# Side-chain chemistry at an antibody interface with a VbhA domain protein

A helical surface that mixes exposed hydrophobic side chains with charged ones poses a chemical problem: a binder must cover the former without stranding the latter away from water or a partner. The target here, an antitoxin VbhA domain-containing protein from Cyanophyceae, presents such a surface to an antibody Fv. All structures and binding effects described are computed, not measured.

Target sequence: MGSIGEIVRHAMYSNHLSAEAEHQLRKLLRGGCTLDDTRAFTQLQAAIVDGWVTQESRERWLQQTQREMVMLR

Starting Fv: VH: EVQLVESGGGLVQPGGSLRLSCAASGFFLSLYLIHWVRQAPGKGLEWVAEFNILEDDTYYADSVKGRFTISADTSKNTAYLQMNSLRAEDTAVYYCARGSPGGFLLLGSNSLEYWGQGTLVTVSS VL: DIQMTQSPSSLSASVGDRVTITCRASQSILDYLAWYQQKPGKAPKLLIYSASSLQSGVPSRFSGSRSGTDFTLTISSLQPEDFATYYCQQGLLSILTFGQGTKVEIK

The two are predicted to dock like this:
Amino acid sequence: MGSIGEIVRHAMYSNHLSAEAEHQLRKLLRGGCTLDDTRAFTQLQAAIVDGWVTQESRERWLQQTQREMVMLR
Amino acid sequence: EVQLVESGGGLVQPGGSLRLSCAASGFFLSLYLIHWVRQAPGKGLEWVAEFNILEDDTYYADSVKGRFTISADTSKNTAYLQMNSLRAEDTAVYYCARGSPGGFLLLGSNSLEYWGQGTLVTVSS
Amino acid sequence: DIQMTQSPSSLSASVGDRVTITCRASQSILDYLAWYQQKPGKAPKLLIYSASSLQSGVPSRFSGSRSGTDFTLTISSLQPEDFATYYCQQGLLSILTFGQGTKVEIK
Repeated sequence: MGSIGEIVRHAMYSNHLSAEAEHQLRKLLRGGCTLDDTRAFTQLQAAIVDGWVTQESRERWLQQTQREMVMLR
Repeated sequence: EVQLVESGGGLVQPGGSLRLSCAASGFFLSLYLIHWVRQAPGKGLEWVAEFNILEDDTYYADSVKGRFTISADTSKNTAYLQMNSLRAEDTAVYYCARGSPGGFLLLGSNSLEYWGQGTLVTVSS
Repeated sequence: DIQMTQSPSSLSASVGDRVTITCRASQSILDYLAWYQQKPGKAPKLLIYSASSLQSGVPSRFSGSRSGTDFTLTISSLQPEDFATYYCQQGLLSILTFGQGTKVEIK
């Protein structure tokens, strides 16, 4: 059982991936990942694409995009 | 059109410092990952650093960790690479490049579509 | 760290030849691999992203493929303008690693 799997399970259960959890996930992936880690990561990606898991960093990005478009006016 | 222009390269002695700039146009710097990639003369490409400005999140190659710092001034749409404790092996052309939107990379690949023309840093004793 | 082992380091070929360059990743990187072309004195140019997707404006003689952790760039019929150095790059999240490069020389 790896820390990547724990982050994915928590995100799936809470329907949310925090920016902090995403940061930890990126750090763990630098150290290499197993086949099980890759499967967990792929499941999380699918859940984010489907809208089942919201992603704090993406929500911030969308808000910033809206601010930048308003500032152009 | 999307453009990246590096500046600030030059000759510096070992142990010295230098700050590179990457001026972006045609897009908002805060909305994309910004990377630095270097190439020593006659050598291959080496990734140096990544900056997610919106999340204030940075990553560095082991070869530069603790010596280089990436930053940005969004009011000037410009990223920076502060290079301290420079060594001869840091001699290279330094490129900045635009990566994926927003740094939420779980949904996309991290490829570098737009590159600047590079700025040469020479560290010689 | 994810290591990318690129081969060969150099090759010579004639116009019209089929050229194959390979990269092997030290662990699974899914499809997060890109191929770049670099000519002397120029910045690298993206050819292939996501292992097999052709970048806009890149000639169709270039193609990419994946088998597990083995990735291949193929030039189906080498042209004189394809003289360059080619790099693979893994992009699994926040760690980017380039292969050592393959210099393609035209006979």

Numbering is sequential along each chain and follows no antibody scheme. Binder residues carry the prefix VH or VL, and unprefixed residues belong to the target. Each variant is compared with the parent sequence, the best design up to that point.

## 1. VH F28->H + VH G103->Q + VL S28->K

With these mutations in place, the Fv is predicted to bind less well, and the parent sequence stays. In the parent, VH F28 in CDR-H1 rests against E68 and L72, the VH G103 backbone in CDR-H3 hydrogen-bonds to R26, and VL S28 grazes C33 and T38. The variant cannot be placed reliably on the target, so its contacts offer no explanation.

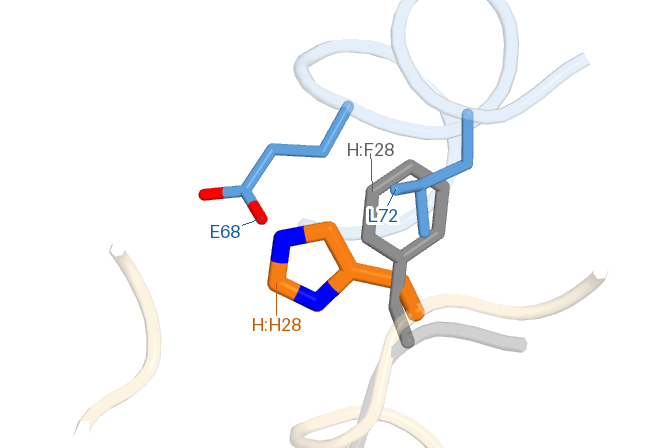
VH F28->H beside E68 and L72, with the old side chain gray, the new one orange and target residues blue. Here and below, any dashes link polar atoms that lie close in one sampled model; the text follows the consensus of the predictions, so the two can differ.

## 2. VH L33->D + VH Y59->E + VH F104->Q

The predicted effect of this combination is neutral, and it is not retained. VH E59 in CDR-H2 replaces tyrosine packing against R30 with a salt bridge, while VH Q104 only skims R58 and W61, which the phenylalanine covers. VH position 33 makes no persistent contact either way. A gain in charge pairing may offset the lost aromatic packing.

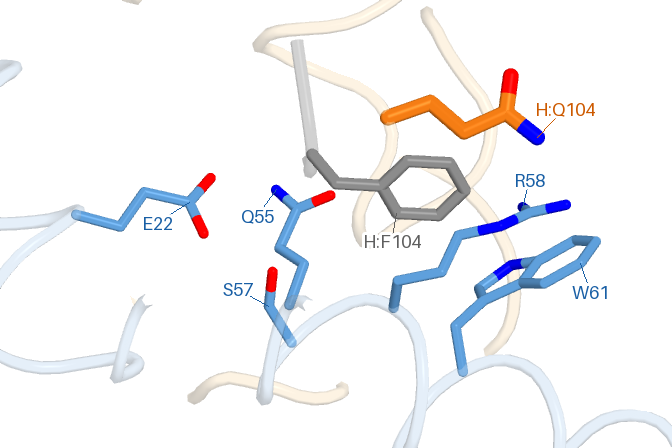
VH F104->Q with E22, Q55, S57, R58 and W61.

## 3. VH F28->V + VH D57->I + VH L107->F

If tested, this variant is expected to fall behind the parent sequence, so it is set aside. It removes the ring lying against E68 and L72, replaces an aspartate near H23 and R26 with a hydrophobe, and enlarges the leucine that meets I48 and R58. Its modelled position is too uncertain to show which change matters.

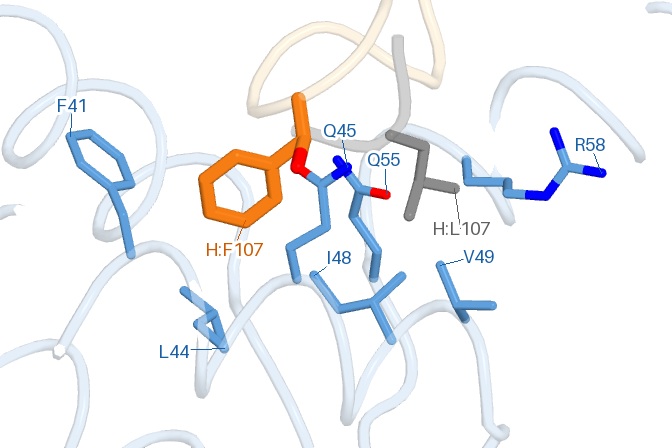
VH L107->F amid target residues including Q45, I48, V49 and R58.

## 4. VH L54->G + VH D57->N + VH L105->I

Introducing these mutations is predicted to weaken binding, and none is kept. In the parent, VH L54 lies against W61 and Q64, whereas VH D57 and VH L105 make only glancing contacts. Glycine cannot supply the leucine's packing, but without a dependable model of the complex this remains only a possible cause.

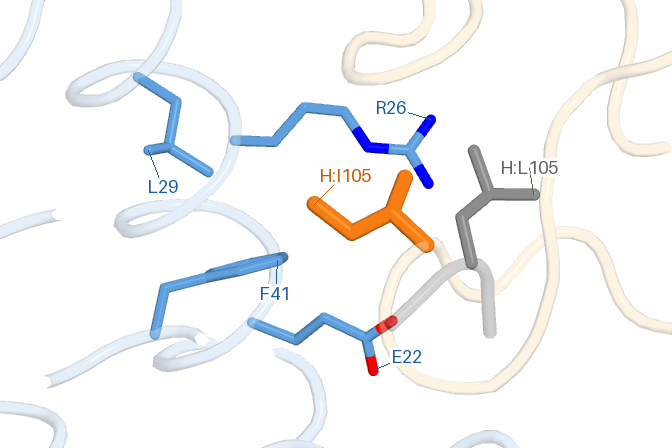
VH L105->I with E22, R26, L29 and F41.

## 5. VH G102->P

The Fv with VH G102->P is predicted to bind far more avidly, and it becomes the parent sequence. Where glycine only brushes W61, proline packs against it. The neighbouring VH G103 backbone trades its hydrogen bond to R26 for bonds to Q55 and R58, VH L106 gains contact with E22, and VH L107 leaves R58. Proline's ring suits an aromatic face and restricts backbone motion, so the gain probably reflects both packing and a better-organised CDR-H3.

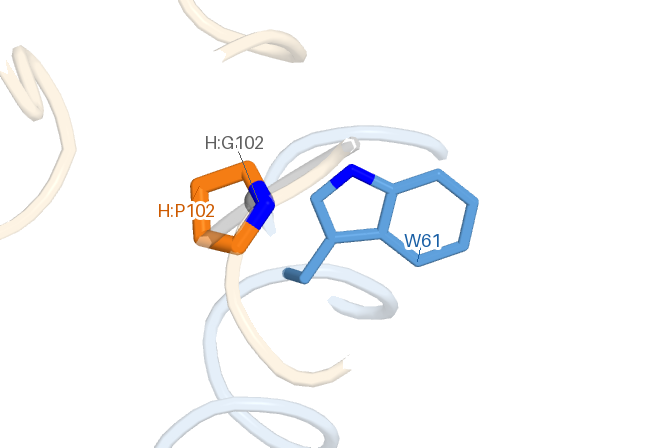
VH G102->P beside W61.

## 6. VH G103->T + VL L30->P

With this pair in place, modelled binding is far worse, and the parent sequence stands. VH T103 adds packing against S57, R58 and W61 and keeps the backbone bond to Q55, but loses that to R58. In CDR-L1, VL P30 retains T38 but gives up F41, and a backbone bond from VL L93 to R26 also disappears. Either mutation could distort its loop, and their effects cannot be separated.

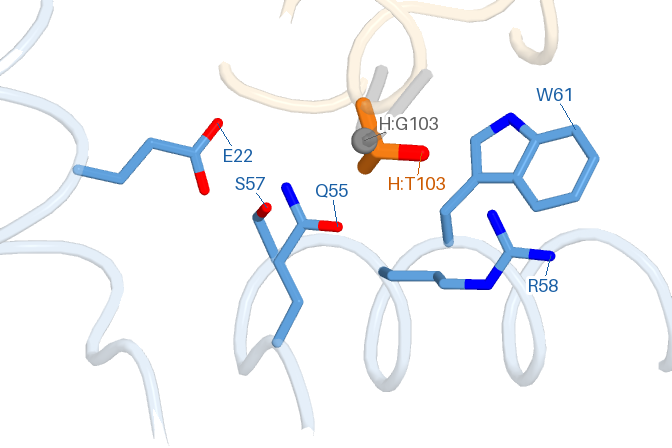
VH G103->T with E22, Q55, S57, R58 and W61.

## 7. VH D57->S

Judged against the parent sequence, the computed effect of VH D57->S is neutral, and aspartate stays. Its hydrogen bond to H23 is lost, and serine forms no lasting replacement. That bond apparently contributes little, perhaps because water satisfies both partners about as well.

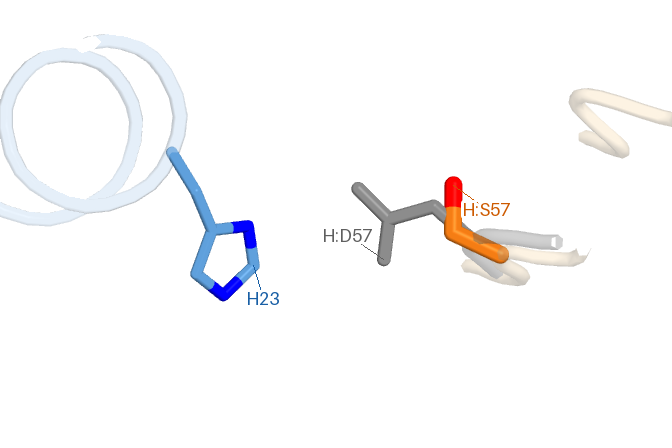
VH D57->S beside H23.

## 8. VL L92->F + VL S94->G

In a test, this CDR-L3 pair is expected to come out ahead of the parent sequence, and both mutations are carried forward. VL L92 reaches only L29, whereas VL F92 spans L29, C33 and F41, a nonpolar patch suited to a phenyl ring. VL G94 exchanges serine's packing against R30 for faint contact with R26 and R30. Broader hydrophobic coverage or a more flexible backbone may explain the gain, which comes despite VH K65 approaching the like-charged R30.

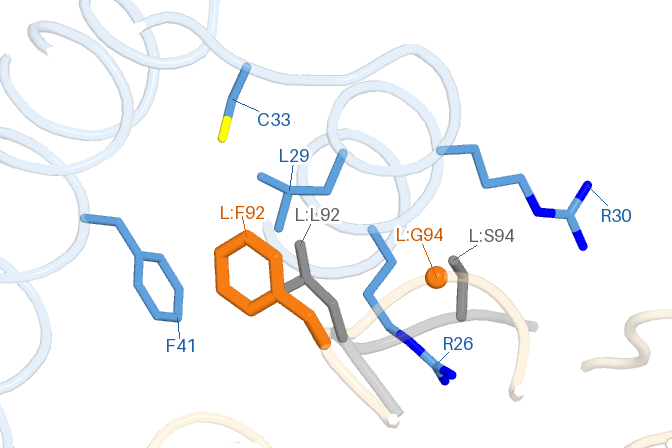
VL L92->F + VL S94->G with R26, L29, R30, C33 and F41.

## 9. VL G94->R

If VL G94->R is introduced, binding is predicted to weaken, so glycine remains. Arginine puts a positive charge near R26, where glycine makes scant contact. The VH D57 bond to H23 and VH Y59 packing against R26 are also lost. Charge repulsion is a likely cause, even though VH K65 no longer sits near R30.

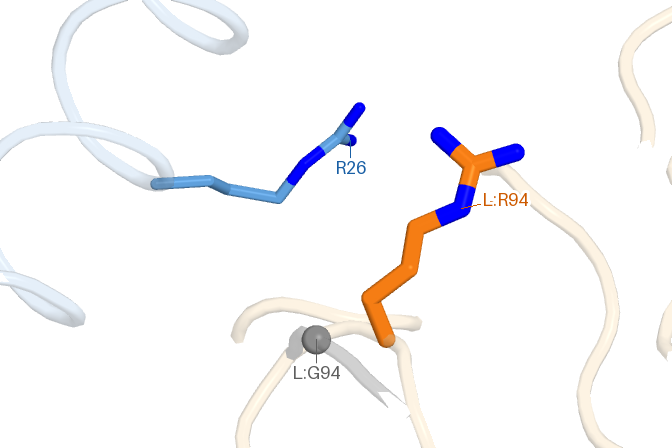
VL G94->R beside R26, with the parent Fv superimposed on the variant's pose.

## 10. VH L31->W + VH Y59->W + VH L105->F

This variant is expected to bind more avidly than the parent sequence, and replaces it. VH W31 keeps the backbone bond to W61 and contact with T65, leaves Q64, and reaches M69 and E68, hydrogen-bonding to the latter. VH W59 loses tyrosine's hydrogen bond to H23 but lies across H23, R26 and K27. VH F105 meets L29 and F41, whereas leucine meets R26.

The larger rings may bury enough surface to outweigh the loss of the VH G103 bond to R58 and of VH L107 contact with I48. This variant alone cannot apportion the credit.

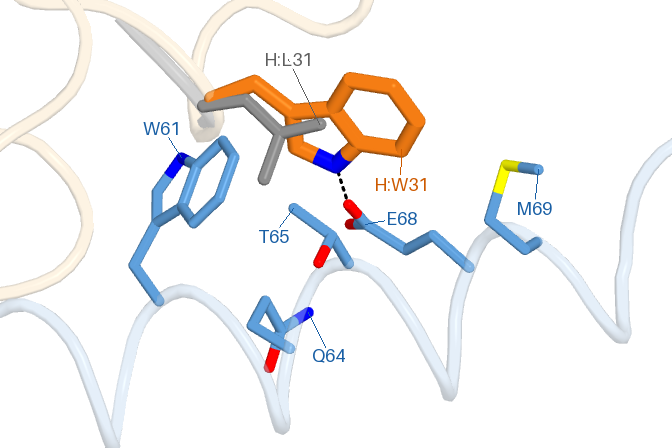
VH L31->W with W61, Q64, T65, E68 and M69.

## 11. VH D57->N + VL F92->W

Carrying these mutations, the Fv is predicted to bind far worse, and neither is kept. VH N57 loses the hydrogen bond to H23, and VL W92 keeps L29 and F41 but not C33. Despite some new packing elsewhere, VH F105 leaves L29, and R30 loses its backbone bond with VH Y60 and its salt bridge with VH D62. Since the H23 bond appears dispensable in variant 7, tryptophan's bulk is the likelier cause, although it is not isolated.

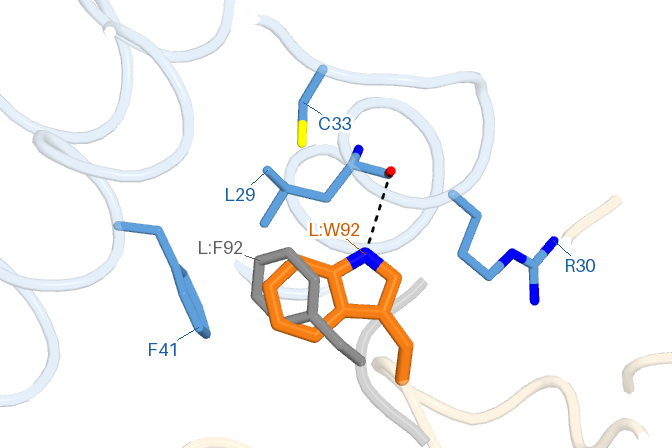
VL F92->W with L29, R30, C33 and F41.

## 12. VH P101->L + VH P102->T + VH F105->Y

The computed effect of these CDR-H3 mutations is a large reduction in binding, and they are discarded. VH L101 still rests against W61, but VH T102 scarcely reaches it. VH Y105 leaves L29 and F41 for E22 and R26, hydrogen-bonding to E22. The VH G103 bond to Q55 disappears, as does packing of VH L106 with I48 and VL L30 with F41. A looser loop and a ring diverted by its hydroxyl could both contribute.

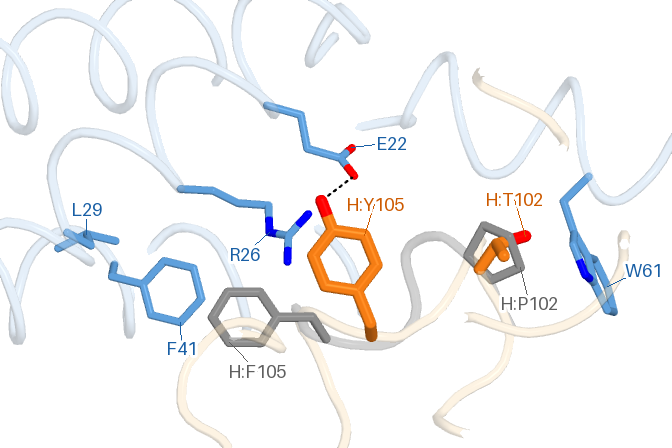
VH F105->Y + VH P102->T with E22, R26, L29, F41 and W61.

## 13. VH P102->F

If tested, VH P102->F is expected to fall far behind the parent sequence, so proline stays. Although larger, phenylalanine merely grazes S57 and W61. Some packing appears elsewhere, but VH Y60 and VH D62 release R30, and the VL G94 backbone loses its bond to R26. Together with the glycine and threonine results, this suggests that proline's shape and rigidity matter more than size.

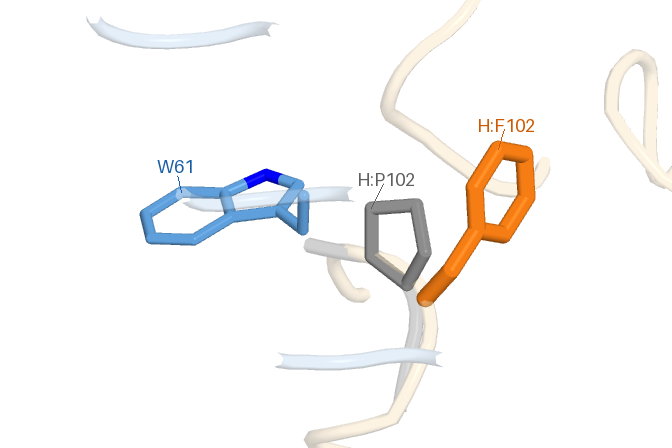
VH P102->F beside W61.

## 14. VH W31->L + VH T58->M + VH W59->Y

Introducing these mutations leaves predicted binding about the same, and the parent sequence is retained. VH L31 gives up E68 and M69 and lies against W61, Q64 and T65, while VH Y59 loses K27 but regains its bond to H23. VH position 58 has no stable contact in either form. Unless methionine compensates indirectly, both tryptophans are dispensable, which points to VH F105 as the main source of the gain in variant 10.

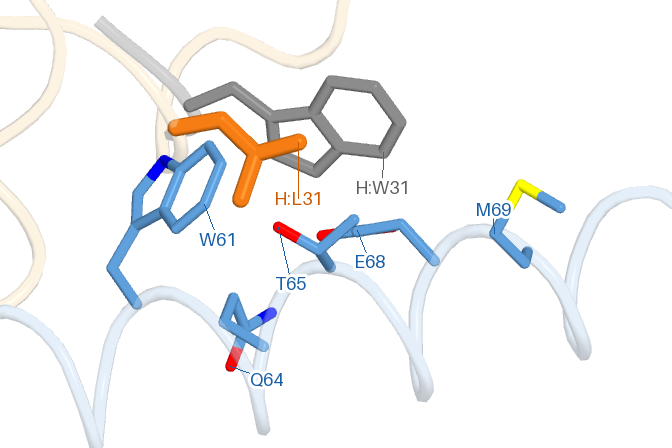
VH W31->L with W61, Q64, T65, E68 and M69.

## 15. VH L107->F + VH G108->S + VL F92->L

This variant is predicted to bind less avidly than the parent sequence and is not adopted. VH F107 extends leucine's contact with R58 to Q45, I48 and V49, while VH S108 loses glycine's slight touch on Q45. VL L92 holds F41 but gives up L29 and C33, and VH L106 leaves E22. Poorer coverage of the nonpolar patch would agree with variant 8, though the VH mutations may share responsibility.

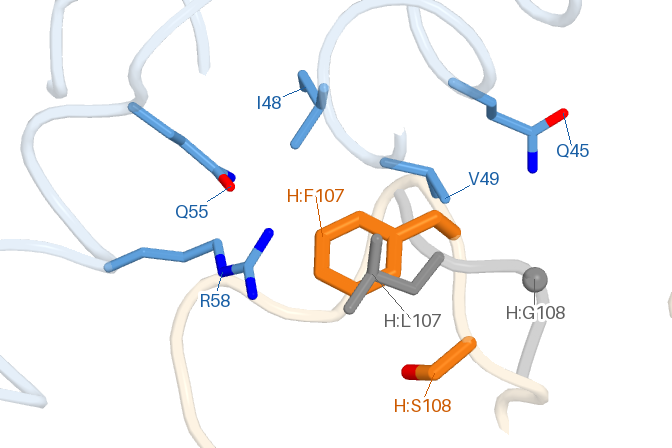
VH L107->F + VH G108->S with Q45, I48, V49, Q55 and R58.

## What the target asks of a binder

The best design overall is variant 10, predicted to bind far better than the starting Fv and with a confidently modelled interface. It carries VH L31->W + VH Y59->W + VH G102->P + VH L105->F + VL L92->F + VL S94->G.

Final Fv: VH: EVQLVESGGGLVQPGGSLRLSCAASGFFLSWYLIHWVRQAPGKGLEWVAEFNILEDDTWYADSVKGRFTISADTSKNTAYLQMNSLRAEDTAVYYCARGSPPGFFLLGSNSLEYWGQGTLVTVSS VL: DIQMTQSPSSLSASVGDRVTITCRASQSILDYLAWYQQKPGKAPKLLIYSASSLQSGVPSRFSGSRSGTDFTLTISSLQPEDFATYYCQQGFLGILTFGQGTKVEIK

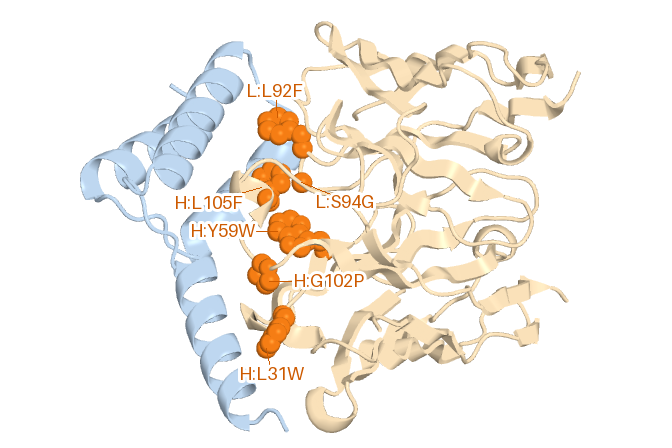
The final complex, with the target pale blue, the Fv pale orange and side chains that differ from the start as orange spheres.

The predictions favor a close fit at two hydrophobic sites. At W61, they favor proline at VH position 102, the clearest single gain, set between VH P101 and VH G103. On the patch formed by L29, C33 and F41, they favor phenylalanine at VH position 105 and VL position 92, with VH L106 and VL L30 also covering F41.

Around these sites, the modelled complex pairs target arginines with acidic side chains: VH E50 with R26, VH D62 with R30 and VH E55 with R60, although none of these acids is varied. VH positions 31, 57 and 59 appear more tolerant, accepting leucine, serine and tyrosine respectively.

The predictions disfavor replacing VH P102 or placing a positive charge beside R26 at VL position 94, where glycine is preferred. Less certainly, because the evidence comes from combined mutations, they also disfavor a side chain at VH position 103, tyrosine at VH position 105, and either leucine or tryptophan at VL position 92.